# Side-chain recognition between a minibinder and a grass BTB protein

The target is a BTB domain-containing protein from Poaceae, possibly a single domain of it.

Target sequence: MLAARSAVFRAELLGPMKEKTAARVRIDDMDPKVFRALLHFICTDSLPEMDDGDTAAMAQHLLVAADRYDMERLKLICEGKLCSHLCKSTAATTLALAEQHGCGTLKKACFKFLTYPGNLKAVMASEGFQHLRSSCPSVLEELVAKLVP

Starting binder: QFDLSLKEIESLLSPKDLKEFEKEEDEIMDAYLNGPDDKESFIAFLRALRRLFRRYARVAARALNQ

Here is the predicted structure of the unmutated complex.
């Protein structure tokens, strides 16, 4: 049951209803596909089958939701999925999310992916890296600190 | 590794020094992006960034001592 698996989700659904718009979960801000996957997890303790093309994007959105609703097991599952689906086009966004949501294992995996020269250059050329650099200026400092003895 | 973090360095630099720092950082990045894609170039890039960060850490530290 949804409320039983998440204290934050239960509080948002079952909180003070006198302010129904404030107490309603802001589910309308969530992509319907992401919400259905979240409900599937809550009901079955597993994620639905996903295309490889959708796996990274879905796992990113689910990571954000899992962190918001304090769903630690889902958060760990999403980290694992993101680790296994790191690629040149997703690594910058995934690293930004790992920083923002305190995902240490995922962050380490992102830095390991970046240690490969072909990977770093491709990621640096991506639009996601420009966004990461502006929102997390310490990323270059951390690369230097971790990769140059 | 540095006494001052990159954020602290940037906040302590004069507008002129910050502009030069950002220009040099971009030049190092552009040189890597337009250069060979091998391990030696990758390490040289990171070492160039380290030299840049260390240089401007010293500039920022002088500002603190004034």
């Amino acid at each position: 049951m949804l409320a039983a698996r998440s204290a934050v989700f239960r509080a948002e659904l079952l909180g003070p209803m006198k302010e129904k718009t404030a107490a309603r979960v802001r589910i309308d801000d969530m992509d319907p596909k992401v919400f259905r996957a979240l409900l599937h997890f809550i009901c079955t303790d597993s994620l639905p089958e996903m295309d490889d093309g959708d796996t990274a994007a879905m796992a990113q959105h689910l990571l954000v939701a899992a962190d918001r609703y304090d769903m630690e097991r889902l958060k760990l599952i999403c980290e694992g999925k993101l680790c296994s689906h790191l690629c040149k086009s997703t690594a910058a966004t995934t690293l930004a999310l790992a920083e923002q949501h305190g995902c240490g294992t995922l962050k380490k995996a992102c830095f390991k992916f970046l240690t490969y020269p072909g990977n770093l250059k491709a990621v640096m050329a991506s639009e996601g890296f420009q966004h990461l650099r502006s929102s997390c200026p310490s990323v270059l400092e951390e690369l230097v600190a971790k990769l140059v003895p | 590794q540095f006494d001052l973090s990159l954020k602290e360095i940037e906040s302590l630099l004069s507008p002129k020094d910050l502009k030069e720092f950002e220009k040099e950082e971009d030049e190092i990045m552009d040189a890597y992006l337009n250069g060979p894609d091998d391990k030696e170039s990758f390490i040289a890039f990171l070492r160039a960034l380290r030299r840049l960060f260390r240089r401007y850490a010293r500039v920022a530290a002088r500002a603190l001592n004034q």

Every structure and every effect on binding described here is a computed prediction, not a measurement.

## The binder's N-terminus and third helix

Let's talk about F2R. It leaves predicted binding about level with that of the parent sequence, meaning the best design so far, on which each mutant is built. Position 2 lies in the binder's opening loop, where neither phenylalanine nor arginine keeps a steady contact with the target, which probably explains the indifference. Binder F42 loses its contact with target L147 at no evident cost. Only improvements are carried forward, so the parent stays.

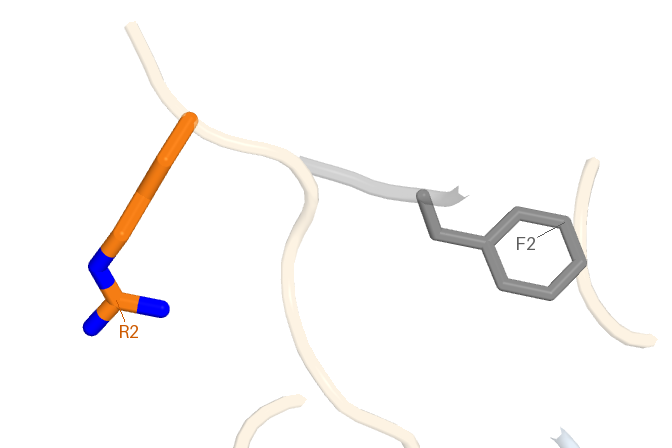
Close-up of F2R, with the old side chain gray and the new one orange; target residues, blue in close-ups, are too distant to appear here. These views use one predicted model apiece and draw its polar contacts as dashes; the discussion ignores those that don't recur across predictions.

F45V with F53H may render the binder less potent than the parent sequence, according to the prediction. In the parent's third helix, F45 rests against target L120 and M124, and F53 against target L140 and E141. The mutant cannot be placed reliably on the target. Valine is smaller and histidine more polar, so either could weaken the nonpolar packing.

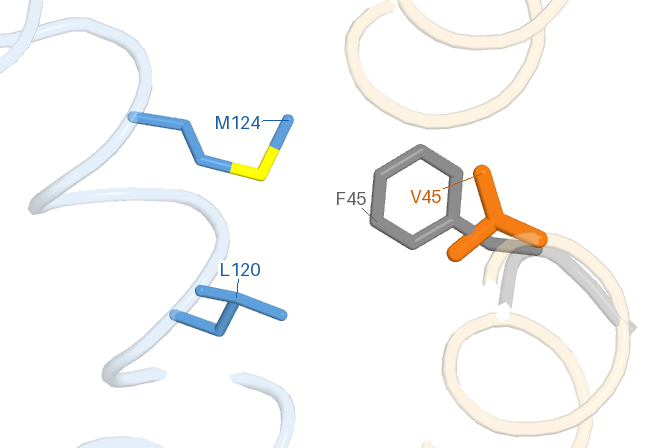
Close-up of F45V with target L120 and M124.

The binder bearing D37H and R50G is predicted to engage the target less tightly than the parent sequence does. Binder D37, in a loop, lies against target K121, while R50 in the third helix runs along target V144 and V148 and hydrogen-bonds to the backbone of P149. No dependable complex emerges for the mutant. Glycine removes that side chain and tends to destabilize helices, but D37H may share the responsibility.

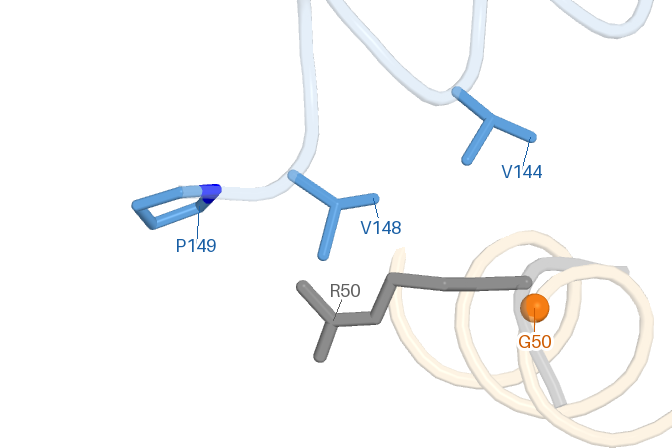
Close-up of R50G with target V144, V148 and P149.

## Around target K121, R133 and the C-terminal end

As long as S5R and Y32W are included, the binder is expected to underperform the parent sequence. Binder S5 only grazes target E141. Y32, in the second helix, nestles among target L120, K121 and M124, hydrogen-bonds to the backbone of P117, and bonds to K121 through its own backbone. Tryptophan is bulkier and lacks the hydroxyl, a plausible cause, though the edits are not separated and the mutant's placement is uncertain.

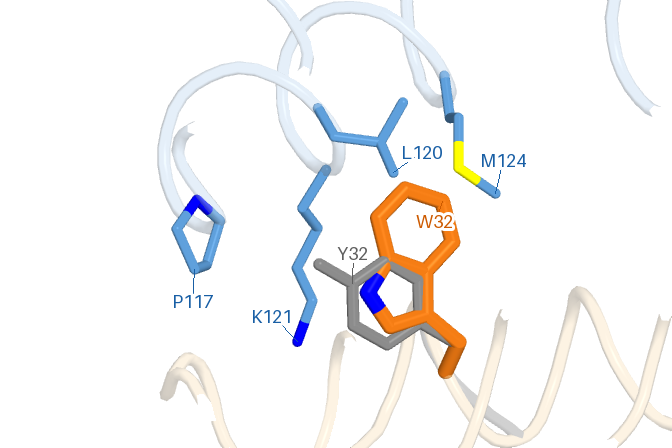
Close-up of Y32W with target P117, L120, K121 and M124.

Let's talk about R50F. It hurts predicted binding and leaves no well-defined complex. Phenylalanine is nonpolar enough for target V144 and V148, but its ring cannot donate a hydrogen bond to the P149 backbone. The site seems to prefer arginine's combination of a flexible hydrocarbon stem and a polar tip.

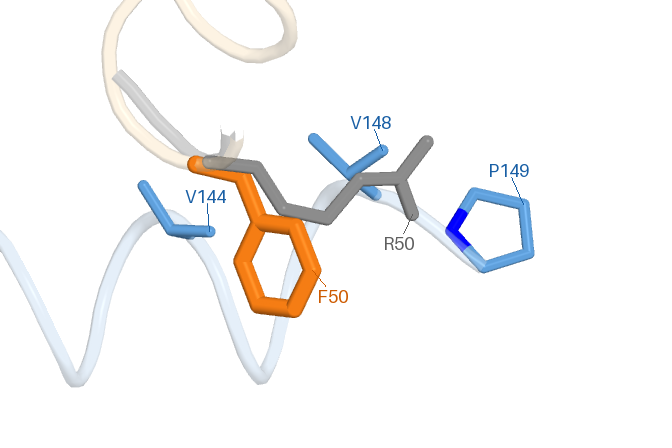
Close-up of R50F with target V144, V148 and P149.

D26N may leave the binder about as potent as the parent sequence, as modelled. The second-helix salt bridge to target R133 becomes a hydrogen bond, and binder M29 gains contact with target L140. A neutral partner appears sufficient here, perhaps because binder E25 also pairs with R133. The edit is not kept.

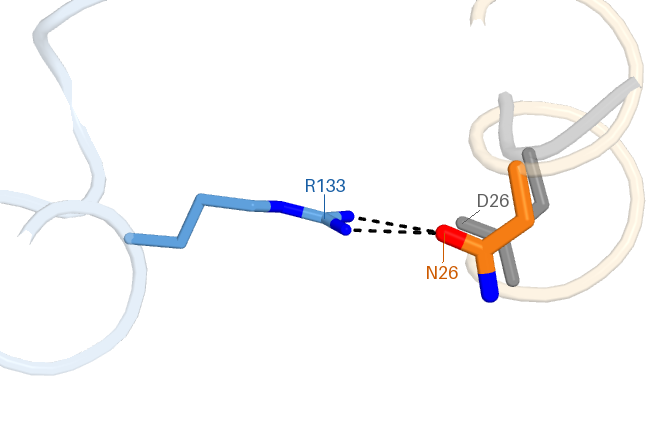
Close-up of D26N with target R133.

The binder bearing E25M and G35D is computed to hold the target less tightly than the parent sequence does. Methionine cannot reproduce the salt bridge from binder E25 to target R133. G35, in the loop after the second helix, hydrogen-bonds through its backbone to target K121, and aspartate may restrict the turn that glycine allows. Without a trustworthy structure, either explanation remains possible.

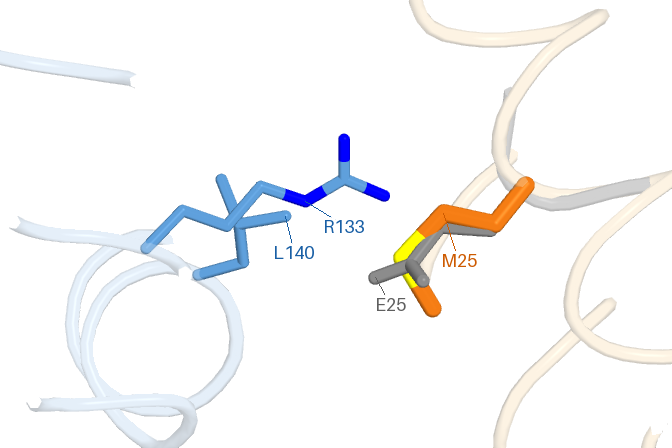
Close-up of E25M with target R133 and L140.

With K39V included, the binder is expected to fall short of the parent sequence. K39, early in the binder's third helix, only brushes target P117, and the mutant has no reliable placement. The contacts do not explain this loss, although valine's low helix propensity could matter.

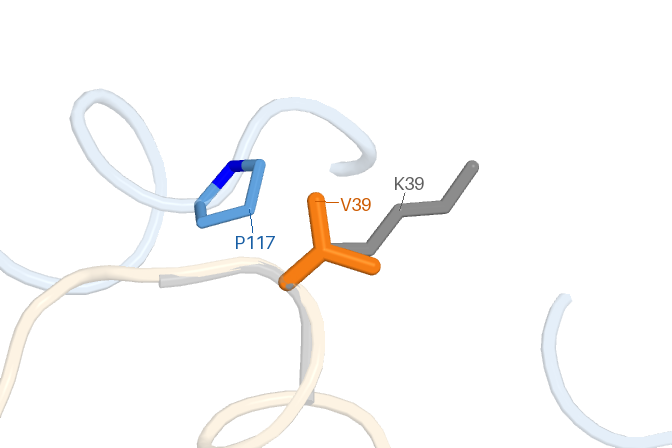
Close-up of K39V with target P117.

Let's talk about S5E with Y32L. The pair hurts predicted binding and leaves the docking uncertain. Leucine gives up the ring that lies against target L120, K121 and M124, along with the hydroxyl that reaches the P117 backbone. The new glutamate may also be repelled by target E141.

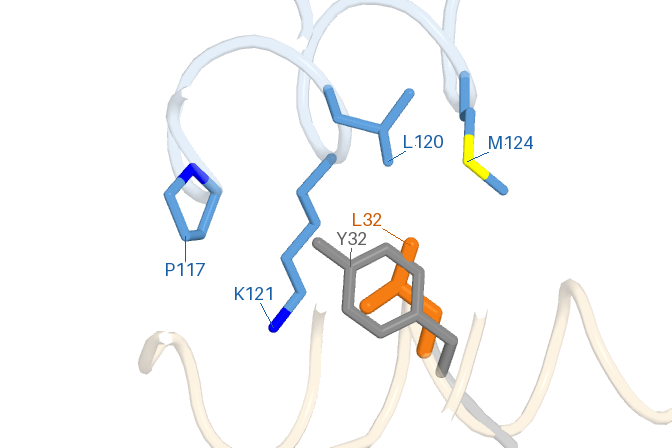
Close-up of Y32L with target P117, L120, K121 and M124.

## The nonpolar surface from target M124 to V148

M29N with L46Y may render the binder more potent than the parent sequence, by prediction. In the second helix, M29 lies against target M124, F129 and R133, whereas N29 only skims M124. In the third, L46 touches target L147 and V148, whereas Y46 meets L140, E141 and V144 and hydrogen-bonds to E141.

The binder shifts, gaining hydrogen bonds from Y32 and L33 to target K121. Its L6 moves from target E141 to R133, and its D26 loses the salt bridge to R133. Tyrosine's ring and hydroxyl plausibly suit the mixed patch it reaches, but neither edit can be credited alone. Both enter the parent sequence.

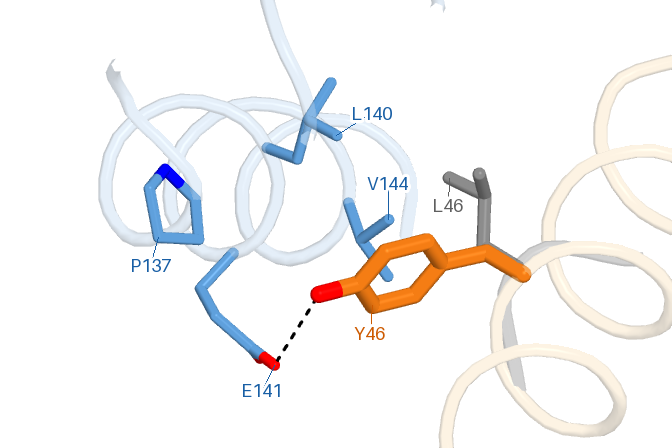
Close-up of L46Y with target P137, L140, E141 and V144.

The binder bearing G35D and F45M is predicted to engage the target far less tightly than the new parent sequence does. In that parent, F45 presses against target M124 and F129, and the G35 backbone bonds to target K121. The mutant yields no convincing complex. Trading a rigid ring for a flexible chain may loosen the packing, while losing glycine may strain the loop.

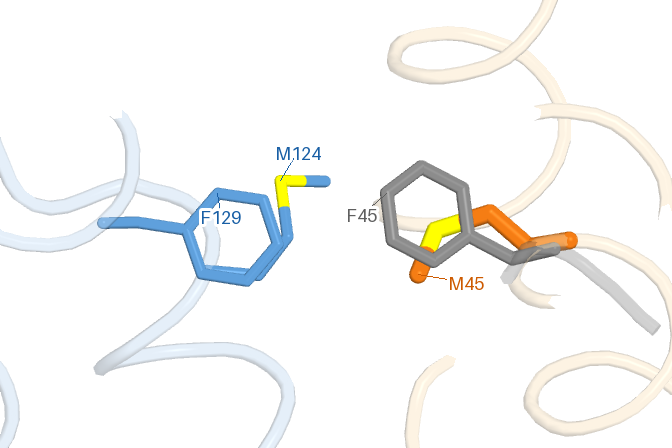
Close-up of F45M with target M124 and F129.

As long as K7R and Y46L are included, the binder is expected to outbind the parent sequence. In the first helix, K7 scarcely reaches target S134, whereas R7 hydrogen-bonds to the backbone of target S135 and leans on P137. The restored L46 returns to target L147 and V148.

The binder shifts again. Its L6 regains target E141 and adds P137, while the recently gained bonds to target K121 disappear, as does a contact between binder I43 and target L147. Arginine's broad hydrogen-bonding tip may help secure the first helix, though its effect is not isolated. This mutant becomes the parent sequence, differing from the start by K7R and M29N.

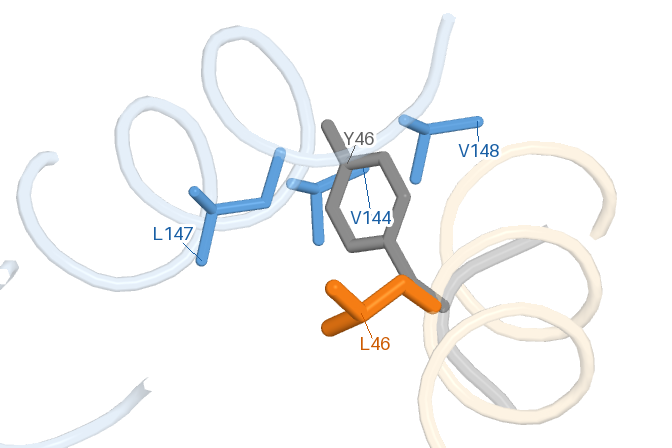
Close-up of Y46L with target V144, L147 and V148.

## The binder's second helix and adjoining loop

Let's talk about Y32V with R50V. Together they greatly hurt predicted binding, and no clear bound arrangement emerges. Valine is probably too short to replace either Y32 across target L120, K121 and M124, or R50 along target V144 and V148. Its side chain also offers no hydrogen bond to target P149.

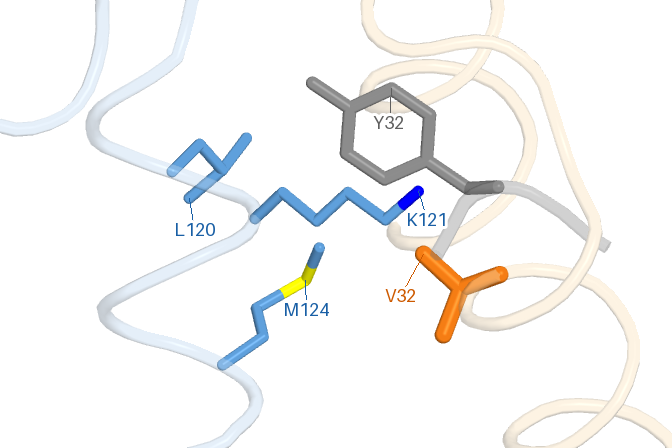
Close-up of Y32V with target L120, K121 and M124.

F21Q with D37N may render the binder far less potent than the parent sequence, as computed. Binder F21 makes only glancing contact with target R133, while D37 bonds to the backbone of target G118 and lies against K121. The mutant's position is unresolved. Removing a negative charge beside the lysine could be costly, or F21 may support the binder's own fold.

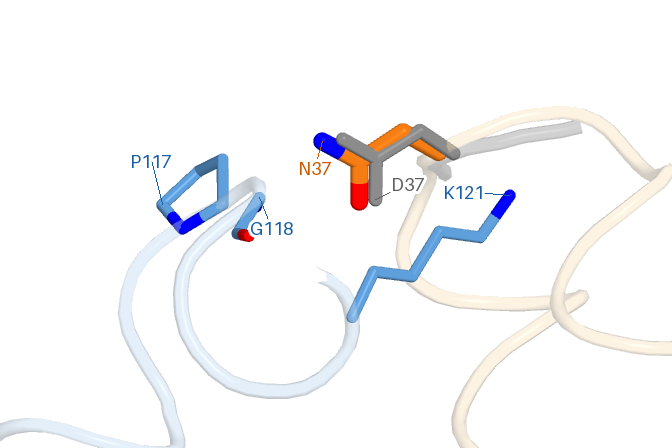
Close-up of D37N with target P117, G118 and K121.

The binder bearing Y32W alone is predicted to engage the target far less tightly than the parent sequence does, and cannot be docked with confidence. In this parent, Y32 still lies among target L120, K121 and M124 but has no bond to P117. That points to shape, more than the hydroxyl, as the requirement, consistent with the earlier mutants carrying tryptophan, leucine or valine here.

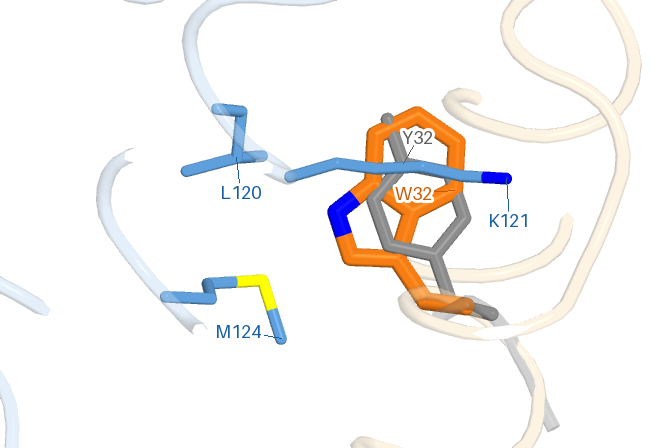
Close-up of Y32W with target L120, K121 and M124.

## The target's last helix and its approach

With S5Y and R7H included, the binder is expected to trail the parent sequence by a wide margin. Binder S5 hardly meets target E141, whereas R7 engages target S135 and P137. Histidine may be too short to reach the S135 backbone, but the mutant has no dependable structure, and the added bulk at position 5 could also contribute.

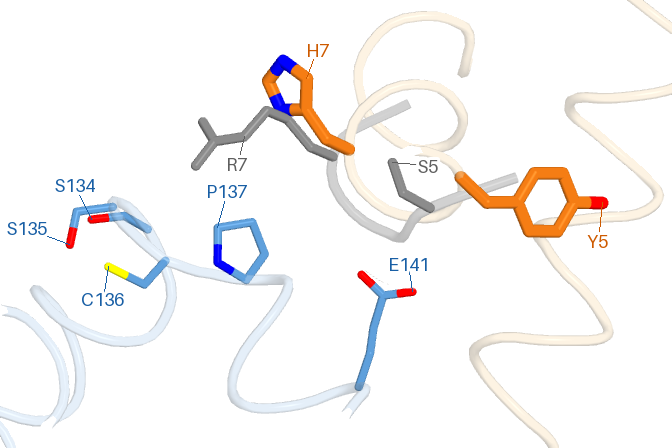
Close-up of R7H and S5Y with target S134, S135, C136, P137 and E141.

Let's talk about E10W with G35E. The pair sharply hurts predicted binding. In the first helix, W10 rests on target P137 but forfeits E10's salt bridge to target R133, and binder R7 loses its bond to target S135. E35 keeps the backbone bond to target K121. New contacts, including a salt bridge from binder D26 to R133, apparently do not compensate. The lost polar contacts are a likely cause, although G35E cannot be cleared.

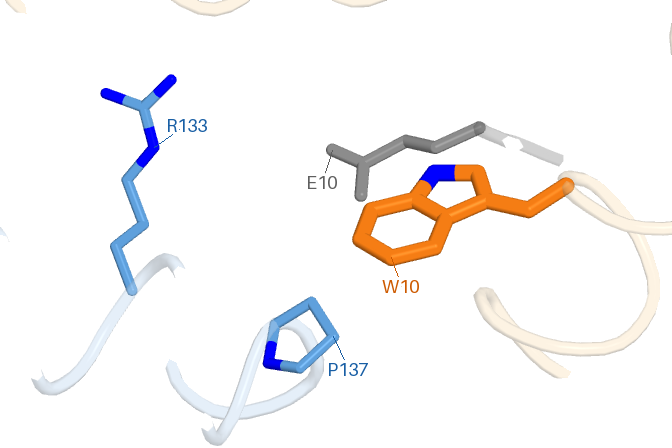
Close-up of E10W with target R133 and P137.

R50I may render the binder far less potent than the parent sequence, by prediction. I50 lies against target L140 and E141, giving up arginine's contacts with V144, V148 and P149. The binder shifts, and its L6 leaves target P137 and E141 for S134. New hydrogen bonds from binder L33 to target K121 and from binder K39 to target L147 do not offset this, suggesting that R50 helps set the register of the interface.

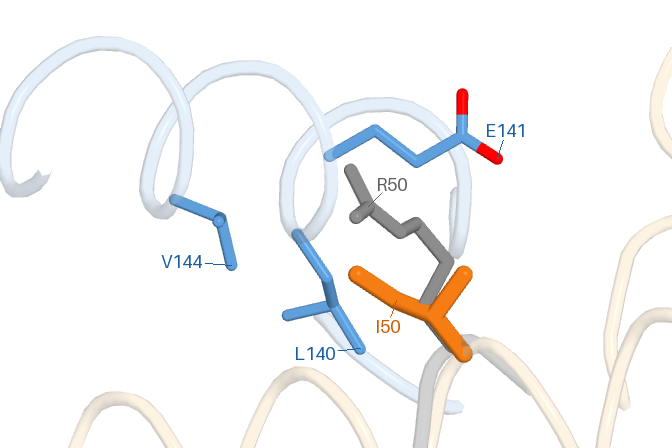
Close-up of R50I with target L140, E141 and V144.

The binder bearing F53W is predicted to engage the target far more tightly than the parent sequence does. In the third helix, F53 touches only target L140, whereas W53 spans L140, E141 and V144. Binder L46 gains contact with target V144 as L49 loses it, and binder L6 releases target R133. The larger ring probably covers this face of the target helix more completely. The edit is kept.

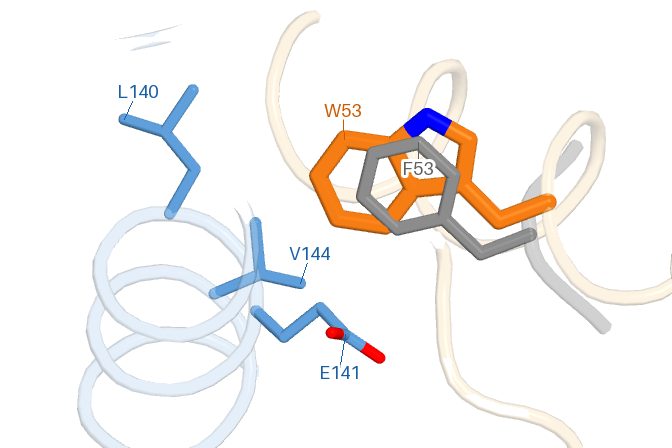
Close-up of F53W with target L140, E141 and V144.

## The whole interface

The best design carries K7R, M29N and F53W. It has a confidently modelled interface and is predicted to bind far better than the starting binder.

Final binder: QFDLSLREIESLLSPKDLKEFEKEEDEINDAYLNGPDDKESFIAFLRALRRLWRRYARVAARALNQ

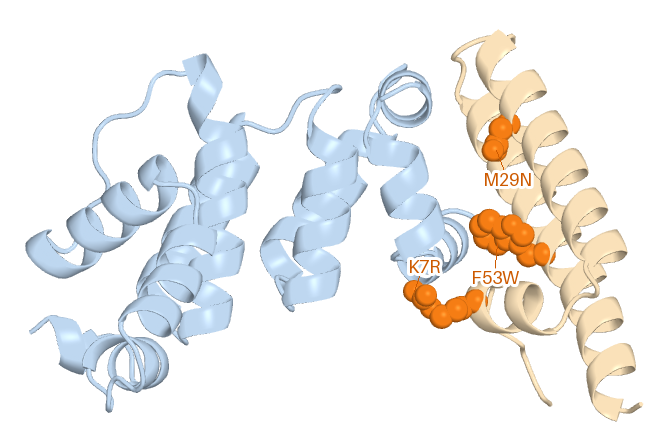
The final complex, with the target pale blue, the binder pale orange and side chains that differ from the start shown as orange spheres.

The predictions favor a binder whose third helix presents a broad nonpolar face: F42 and F45 near target L120, L46 against target V144, L147 and V148, and tryptophan at 53 over target L140, E141 and V144. Single edits give the clearest support to W53, to tyrosine at 32 against target L120, K121 and M124, and to arginine at 50 reaching the target's terminal backbone.

Around that core, they favor polar partners: binder R7 for the target S135 backbone, acidic E10 and E25 for target R133, and the G35–D37 loop for target K121. These preferences, like that for binder N29, rest on paired edits and are less certain.

The predictions tolerate F2R and D26N, but argue against tryptophan at binder position 32, purely nonpolar replacements at 50 and valine at 39. More tentatively, they also disfavor aliphatic side chains at 32, loss of the ring at 45 and acidic replacements for G35.